# Editing a nanobody against a Spirochaetaceae acylphosphatase

The target was acylphosphatase from a Spirochaetaceae bacterium.

Target sequence: MDEKPVKAFTATVTGRVQGVGFRFSTQRKAKELGLSGFVQNRMDGAVRVVAEGNPEALSLLATWLSKGPPGAFVRNVHIENHQPHGSYNGFTVEF

Starting nanobody, numbered sequentially along the chain: EVQLVESGGGLVQPGGSLRLSCAASGRTSDIIVMGWFRQAPGKGRELVASILLKFNLTYYPDSVEGRFTISRDNAKRMVYLQMNSLRAEDTAVYYCAASGSPNLRSSYAYWGQGTQVTVSS

A model of the two together, with the target as the first chain:
Amino acid sequence: MDEKPVKAFTATVTGRVQGVGFRFSTQRKAKELGLSGFVQNRMDGAVRVVAEGNPEALSLLATWLSKGPPGAFVRNVHIENHQPHGSYNGFTVEF
Amino acid sequence: EVQLVESGGGLVQPGGSLRLSCAASGRTSDIIVMGWFRQAPGKGRELVASILLKFNLTYYPDSVEGRFTISRDNAKRMVYLQMNSLRAEDTAVYYCAASGSPNLRSSYAYWGQGTQVTVSS
Repeated sequence: MDEKPVKAFTATVTGRVQGVGFRFSTQRKAKELGLSGFVQNRMDGAVRVVAEGNPEALSLLATWLSKGPPGAFVRNVHIENHQPHGSYNGFTVEF
Repeated sequence: EVQLVESGGGLVQPGGSLRLSCAASGRTSDIIVMGWFRQAPGKGRELVASILLKFNLTYYPDSVEGRFTISRDNAKRMVYLQMNSLRAEDTAVYYCAASGSPNLRSSYAYWGQGTQVTVSS
């Protein structure tokens, strides 16, 4: 199958990143970029983002995550690249 | 001002391997993406690999996917292109390039002088 390459990563975003609209803004950005996956708050205060899609779109999302929405203070973004899961439908916010 | 110097080109038989290196010097702090292009005689330049340096996120066109691997040194001053399963059609001058933009496929501002790779029996 010669479909466009699909890549994936899991990002862990730390800092003052919960309670500032980070998940909603991430979903909006990911949808703009045509990416699938999800975003969720972690119990330790970080935001986890799982994204799959076009590598160029992933590059743009990764760069955006380093800044986040107004009101956020991003200390660090740690990214683990991995094989796509392939089963996500759209990009969702998980609670 | 960024200077890029390639090395590692040469003559290799079909099916063989080569590893190209690119040394970056000068004001490298603004460089976000690095990549490798190639140009065969009479043809346009073609991207063959790129990497978002901070996150090691890579891109390859279909023509080299699975055969070429871009990587970087932990010190972030060197980028490599491992080329395996080489074919005659891979014969070209290979250029290292760099960008201050997160675009993996275009907007490259800095270029090396190139290194020749020849795949021949």

All structures and binding effects described here were predicted by computation, not measured.

## 1. Phe55 to Ser

Changing the binder's Phe55 to Ser was likely a setback for predicted binding. In the template, meaning the best design so far, this CDR2 residue rested against the target's helical Ala62 and strand residues Val77 and Ile79, while its backbone hydrogen-bonded to target Asn81. The candidate had no reliable pose. Small, polar serine probably could not cover that greasy patch.

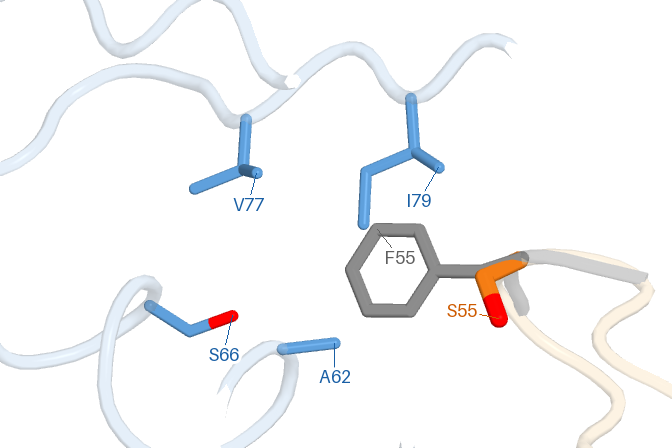
Phe55 to Ser, laid onto the template's pose near target Ala62, Val77 and Ile79, with the old side chain gray, the new one orange and target residues blue. Only one of the repeated predictions is pictured each time, with dashes for its possible hydrogen bonds; only those that persist from model to model count as bonds in the text.

## 2. Leu57 to Thr

The edit Leu57 to Thr was a predicted loss for binding. This CDR2 leucine had nestled among the target's Phe9, Pro55, Leu58 and Ser59, where a strand lay beside the helix. With threonine, the binder could not be placed confidently. A shorter side chain bearing a hydroxyl was plausibly a poor match for these mostly nonpolar neighbors.

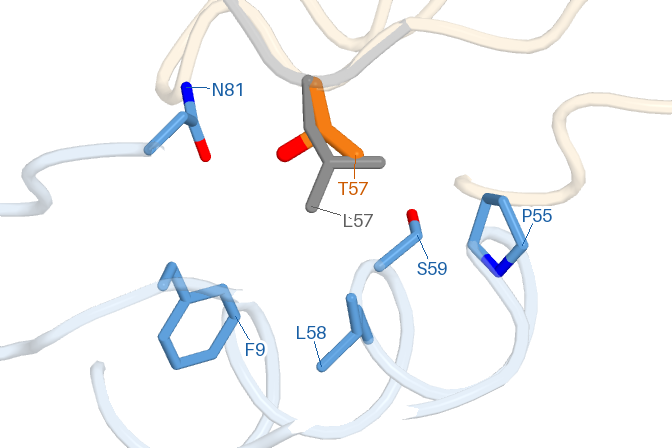
Leu57 to Thr, overlaid on the template's pose beside target Phe9, Pro55, Leu58 and Ser59.

## 3. Leu52 to Met and Thr58 to Ile

Together, Leu52 to Met and Thr58 to Ile were predicted to render the binder less potent than the template. Within CDR2, Leu52 had leaned on target Ser59, whereas Thr58 only grazed target Pro55. The candidate's pose was uncertain, and this pairing could not show which edit was responsible.

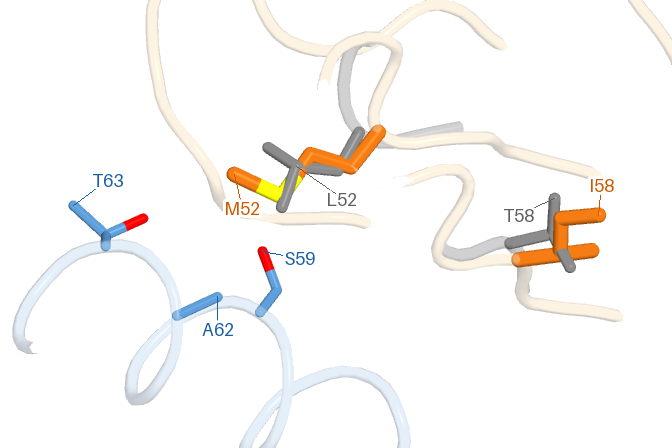
Leu52 to Met and Thr58 to Ile, with target Ser59, Ala62 and Thr63.

## 4. Phe55 to Ala

For modelled binding to the target, Phe55 to Ala was detrimental. Alanine kept the position nonpolar but removed the ring that had reached target Ala62, Val77 and Ile79, and no dependable pose emerged. This suggested that serine's polarity had not been the whole problem, and that lost bulk also mattered.

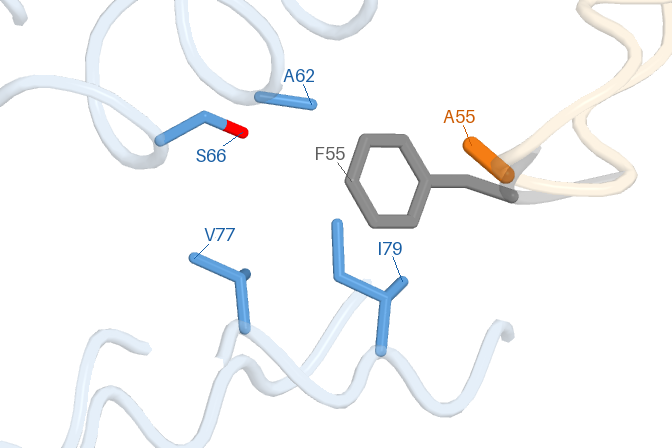
Phe55 to Ala, placed on the template's pose near target Ala62, Val77 and Ile79.

## 5. Asn56 to Leu and Arg105 to His

Introducing Asn56 to Leu and Arg105 to His decreased the binder's predicted affinity. Asn56 in CDR2 had hydrogen-bonded through its backbone to target Asn81, and Arg105 in CDR3 had formed a salt bridge with target Glu56. The candidate lacked a trustworthy pose. Histidine, shorter and usually uncharged, would be a weak substitute in a salt bridge, though the leucine could equally have disturbed CDR2.

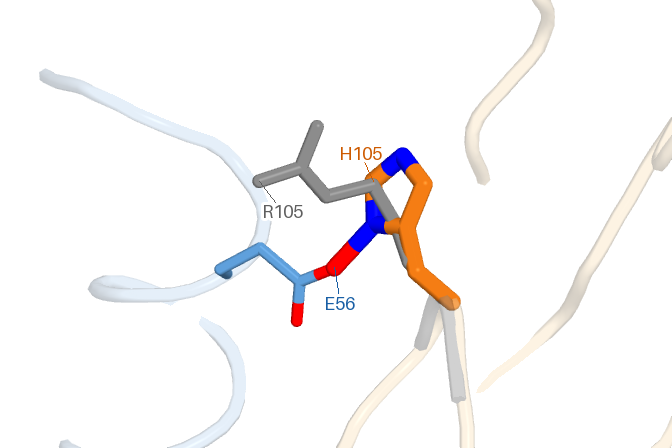
Arg105 to His, with target Glu56.

## 6. Phe55 to Ile

Phe55 to Ile was likely a step backward for computed binding. Isoleucine offered a sizable hydrophobic group in place of the ring that had met target Ala62, Val77 and Ile79, yet the complex could not be modelled with confidence. The patch seemed to need phenylalanine's reach or flat shape as well as its greasiness.

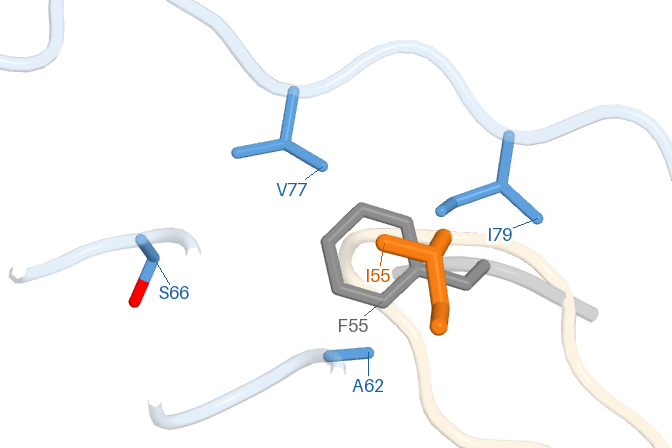
Phe55 to Ile, with target Ala62, Val77 and Ile79.

## 7. Leu52 to Met

On its own, Leu52 to Met was a loss for predicted binding. Leucine's contact with target Ser59 gave way to an uncertain pose, showing that methionine could do harm without the Thr58 edit. The two side chains are similar in size and hydrophobicity, so leucine's compact, branched shape may have been what counted.

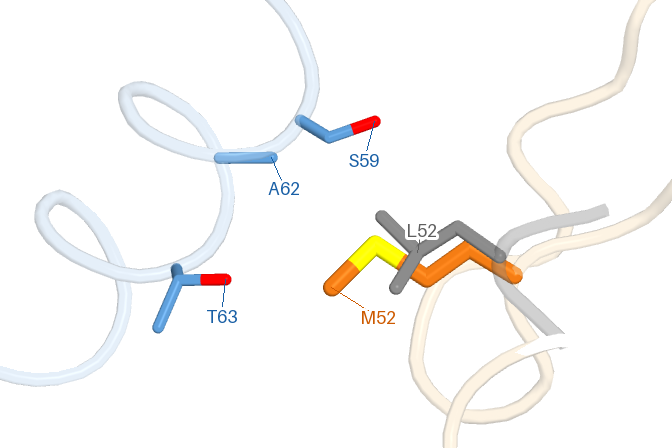
Leu52 to Met, with target Ser59, Ala62 and Thr63.

## 8. Leu52 to Trp

Leu52 to Trp was expected to leave the binder less potent than the template. Where leucine had fitted against Ser59 on the target's helix, tryptophan yielded no convincing arrangement. Its large, rigid rings may have crowded the helix, again pointing to shape as the constraint.

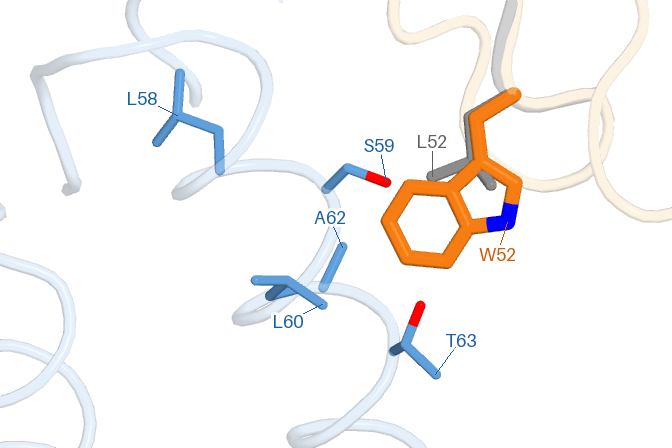
Leu52 to Trp, superimposed on the template's pose near target Ser59, Ala62 and Thr63.

## 9. Asn103 to Arg

For predicted binding, Asn103 to Arg was beneficial. The CDR3 asparagine had hydrogen-bonded to target Glu56, while the arginine only brushed Glu56 and Leu60 of the target. Such light contacts did not explain the gain, although a positive charge near the acidic glutamate could have added attraction. This candidate became the template.

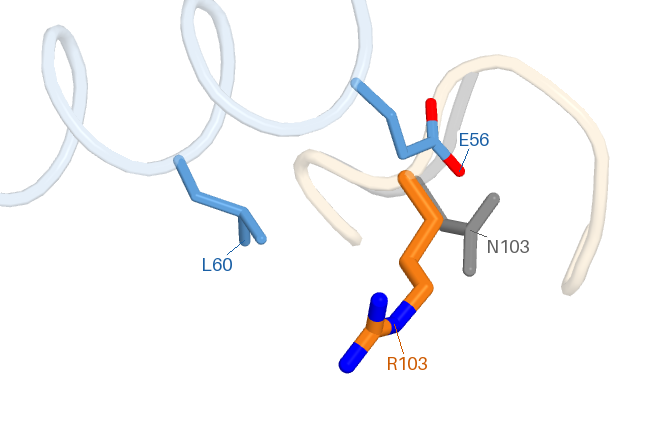
Asn103 to Arg, with target Glu56 and Leu60.

## 10. Leu52 to Gly and Phe55 to Glu

Introducing Leu52 to Gly and Phe55 to Glu sharply decreased computed affinity, and left the pose unresolved. Glycine removed the side chain that had met target Ser59, and glutamate put a charge where the ring had covered target Ala62, Val77 and Ile79. Burying a charge without a partner is generally costly, but the effects of these edits could not be separated.

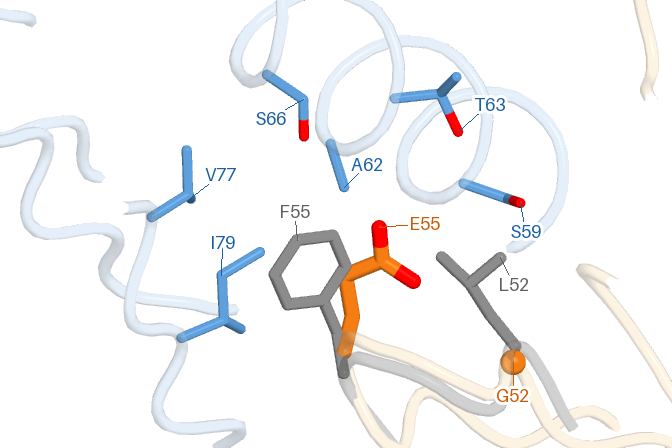
Leu52 to Gly and Phe55 to Glu, laid onto the template's pose near target Ser59, Ala62, Val77 and Ile79.

## 11. Lys54 to Arg

Lys54 to Arg was likely a major setback for modelled binding. The CDR2 lysine had made only glancing contact with Ser66 on the target's helix, and the arginine candidate had no credible pose. Since the edit preserved the positive charge and replaced a marginal contact, the contacts offered no explanation for so large a drop.

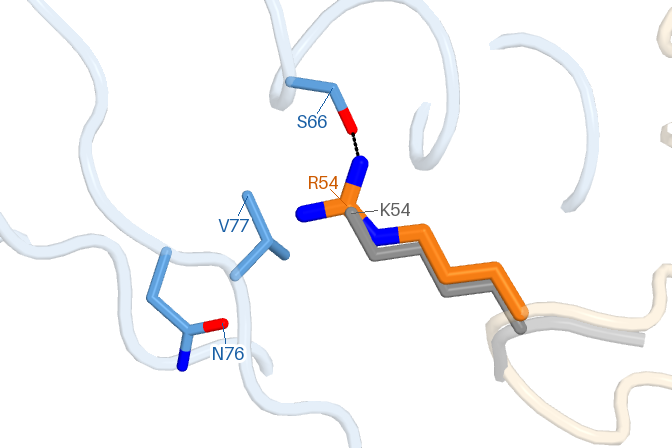
Lys54 to Arg, with target Ser66, Asn76 and Val77.

## 12. Phe55 to Met

Phe55 to Met was a large predicted loss for binding. Methionine is long and flexible enough to adapt to many hydrophobic sites, but replacing the ring against target Ala62, Val77 and Ile79 again left the binder's placement in doubt. That strengthened the inference that this patch preferred a broad, rigid aromatic face.

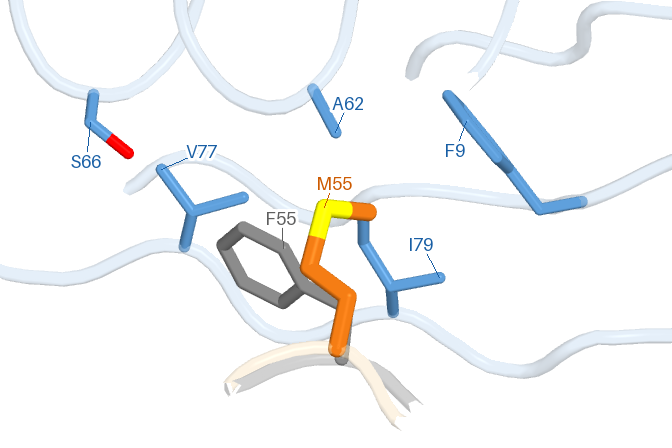
Phe55 to Met, overlaid on the template's pose near target Ala62, Val77 and Ile79.

## 13. Phe55 to Leu and Leu104 to Thr

Phe55 to Leu with Leu104 to Thr was predicted to render the binder far less potent than the template. Phe55 had covered its usual hydrophobic patch. Leu104 in CDR3 had pressed against target Pro55, Glu56 and Ser59, with a backbone hydrogen bond to that glutamate. No reliable pose remained. Both edits shrank side chains involved in packing, so either or both could have caused the loss.

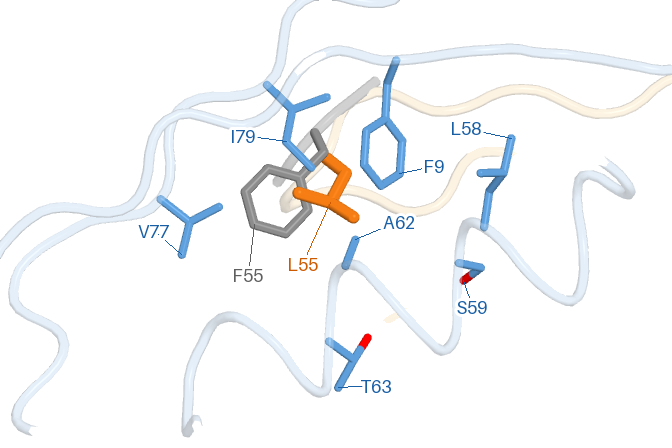
Phe55 to Leu, placed on the template's pose near target Ala62, Val77 and Ile79.

## 14. Leu52 to Asn and Leu57 to Val

For expected binding, the combination of Leu52 to Asn and Leu57 to Val was strongly detrimental. In this template, Leu52 touched target Ser59, and Leu57 lay against target Phe9, Leu58 and Ser59. The candidate could not be positioned with any assurance. Asparagine added polarity and valine shortened a hydrophobic contact, but neither was tested alone.

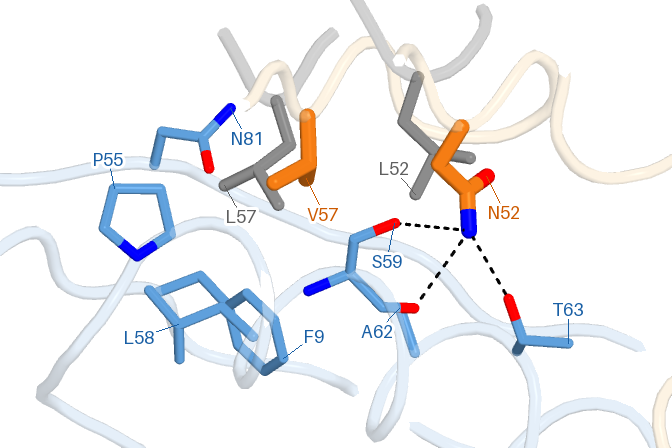
Leu52 to Asn and Leu57 to Val, with target Phe9, Leu58 and Ser59.

## 15. Lys54 to Arg and Gly100 to Arg

Introducing Lys54 to Arg together with Gly100 to Arg increased predicted affinity. Arg54 hydrogen-bonded to target Ser66, which lysine had merely skimmed. Position 100 in CDR3 made no consistent target contact as either glycine or arginine.

Arg54 alone had fared much worse, so its new hydrogen bond could not simply take the credit. Arg100 made the difference between those candidates, perhaps through loop shape or overall charge, but its contacts did not reveal how, and it was never tried alone. Both edits entered the template.

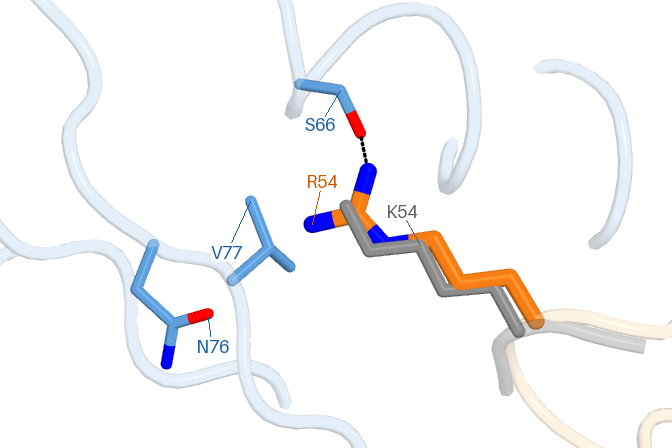
Lys54 to Arg, with target Ser66, Asn76 and Val77.

## 16. Leu57 to Ile

Leu57 to Ile was likely a large improvement in predicted binding. In the current template, leucine contacted target Pro55 and Leu58. Isoleucine kept those contacts and also reached target Phe9, which leucine had touched in earlier templates.

Isoleucine has leucine's size but branches closer to the backbone, which may have seated it better. Threonine and valine branch there too and had appeared in poorer candidates, so full hydrophobic bulk was probably needed as well. The edit was carried forward.

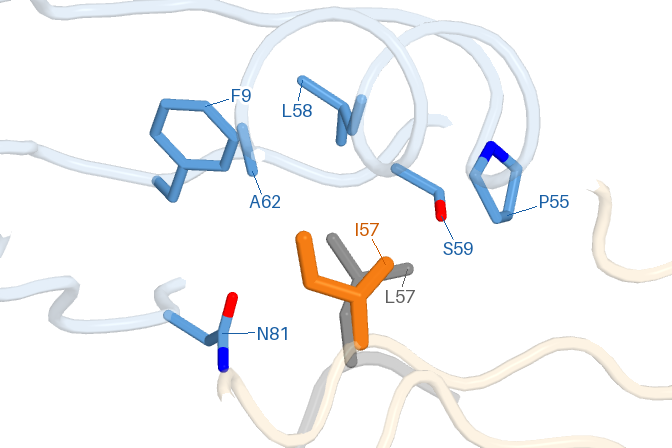
Leu57 to Ile, with target Phe9, Pro55 and Leu58.

## 17. Tyr59 to Leu

Tyr59 to Leu was roughly binding-neutral in the predictions. The CDR2 tyrosine had rested on target Pro55, while leucine met target Phe9, Pro55 and Leu58. However, the binder adopted a different pose, so these contacts were not simple additions to the old interface, and they brought no clear gain. The template kept Tyr59.

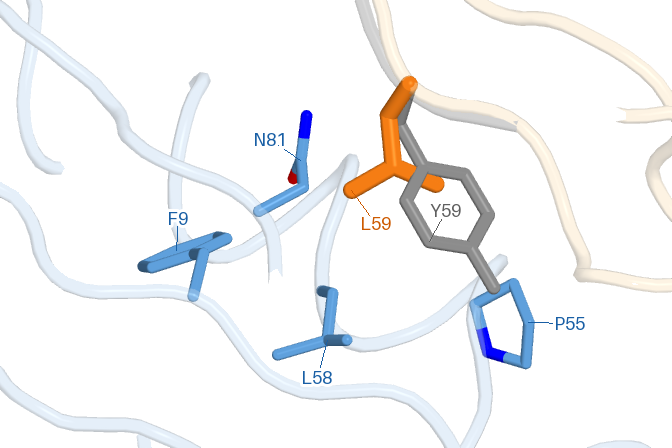
Tyr59 to Leu, with the old binder laid onto the new pose near target Phe9, Pro55 and Leu58.

## The best design

The best design was candidate 16, which carried Lys54 to Arg, Leu57 to Ile, Gly100 to Arg and Asn103 to Arg. Its predicted binding was far better than that of the starting nanobody, and its interface was modelled with confidence.

Final sequence: EVQLVESGGGLVQPGGSLRLSCAASGRTSDIIVMGWFRQAPGKGRELVASILLRFNITYYPDSVEGRFTISRDNAKRMVYLQMNSLRAEDTAVYYCAASRSPRLRSSYAYWGQGTQVTVSS

In this complex, the binder's Arg103 packed against target Glu56 and formed a salt bridge with it, while Arg105 reached the same residue through a backbone hydrogen bond. The binder's framework Asp62 paired with target Lys4, and the original salt bridge from binder Glu65 to target Lys7 was no longer seen.

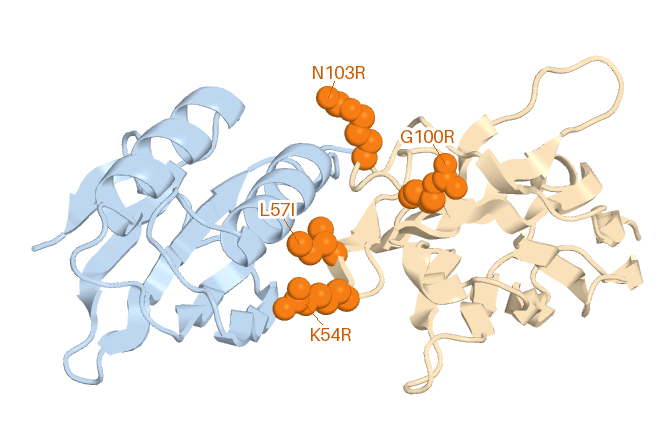
The final complex, with the target pale blue, the binder pale orange and side chains that differ from the start as orange spheres.

## What this target wants from a binder

The predictions favored closely fitted hydrophobic side chains in CDR2. Binder position 55 was best as phenylalanine over target Ala62, Val77 and Ile79, with backbone hydrogen bonds from binder positions 55 and 56 to target Asn81. Position 57 was best as isoleucine against target Phe9, Pro55 and Leu58, and position 52 as leucine against target Ser59. Position 59 tolerated tyrosine or leucine, though in different poses.

In CDR3, the models favored arginine at position 103, facing target Glu56. The binder's Pro102, Leu104 and Arg105 also held the target's helix, but none was edited alone, so their preferences remained less certain. Arginine at binder position 54, bonding to target Ser66, was favored only alongside Arg100.

The predictions argued against small, polar or nonaromatic replacements for the binder's Phe55, against reshaping Leu52, and against shortening the side chain at position 57. Even among hydrophobic residues of similar size, this target appeared to select for shape.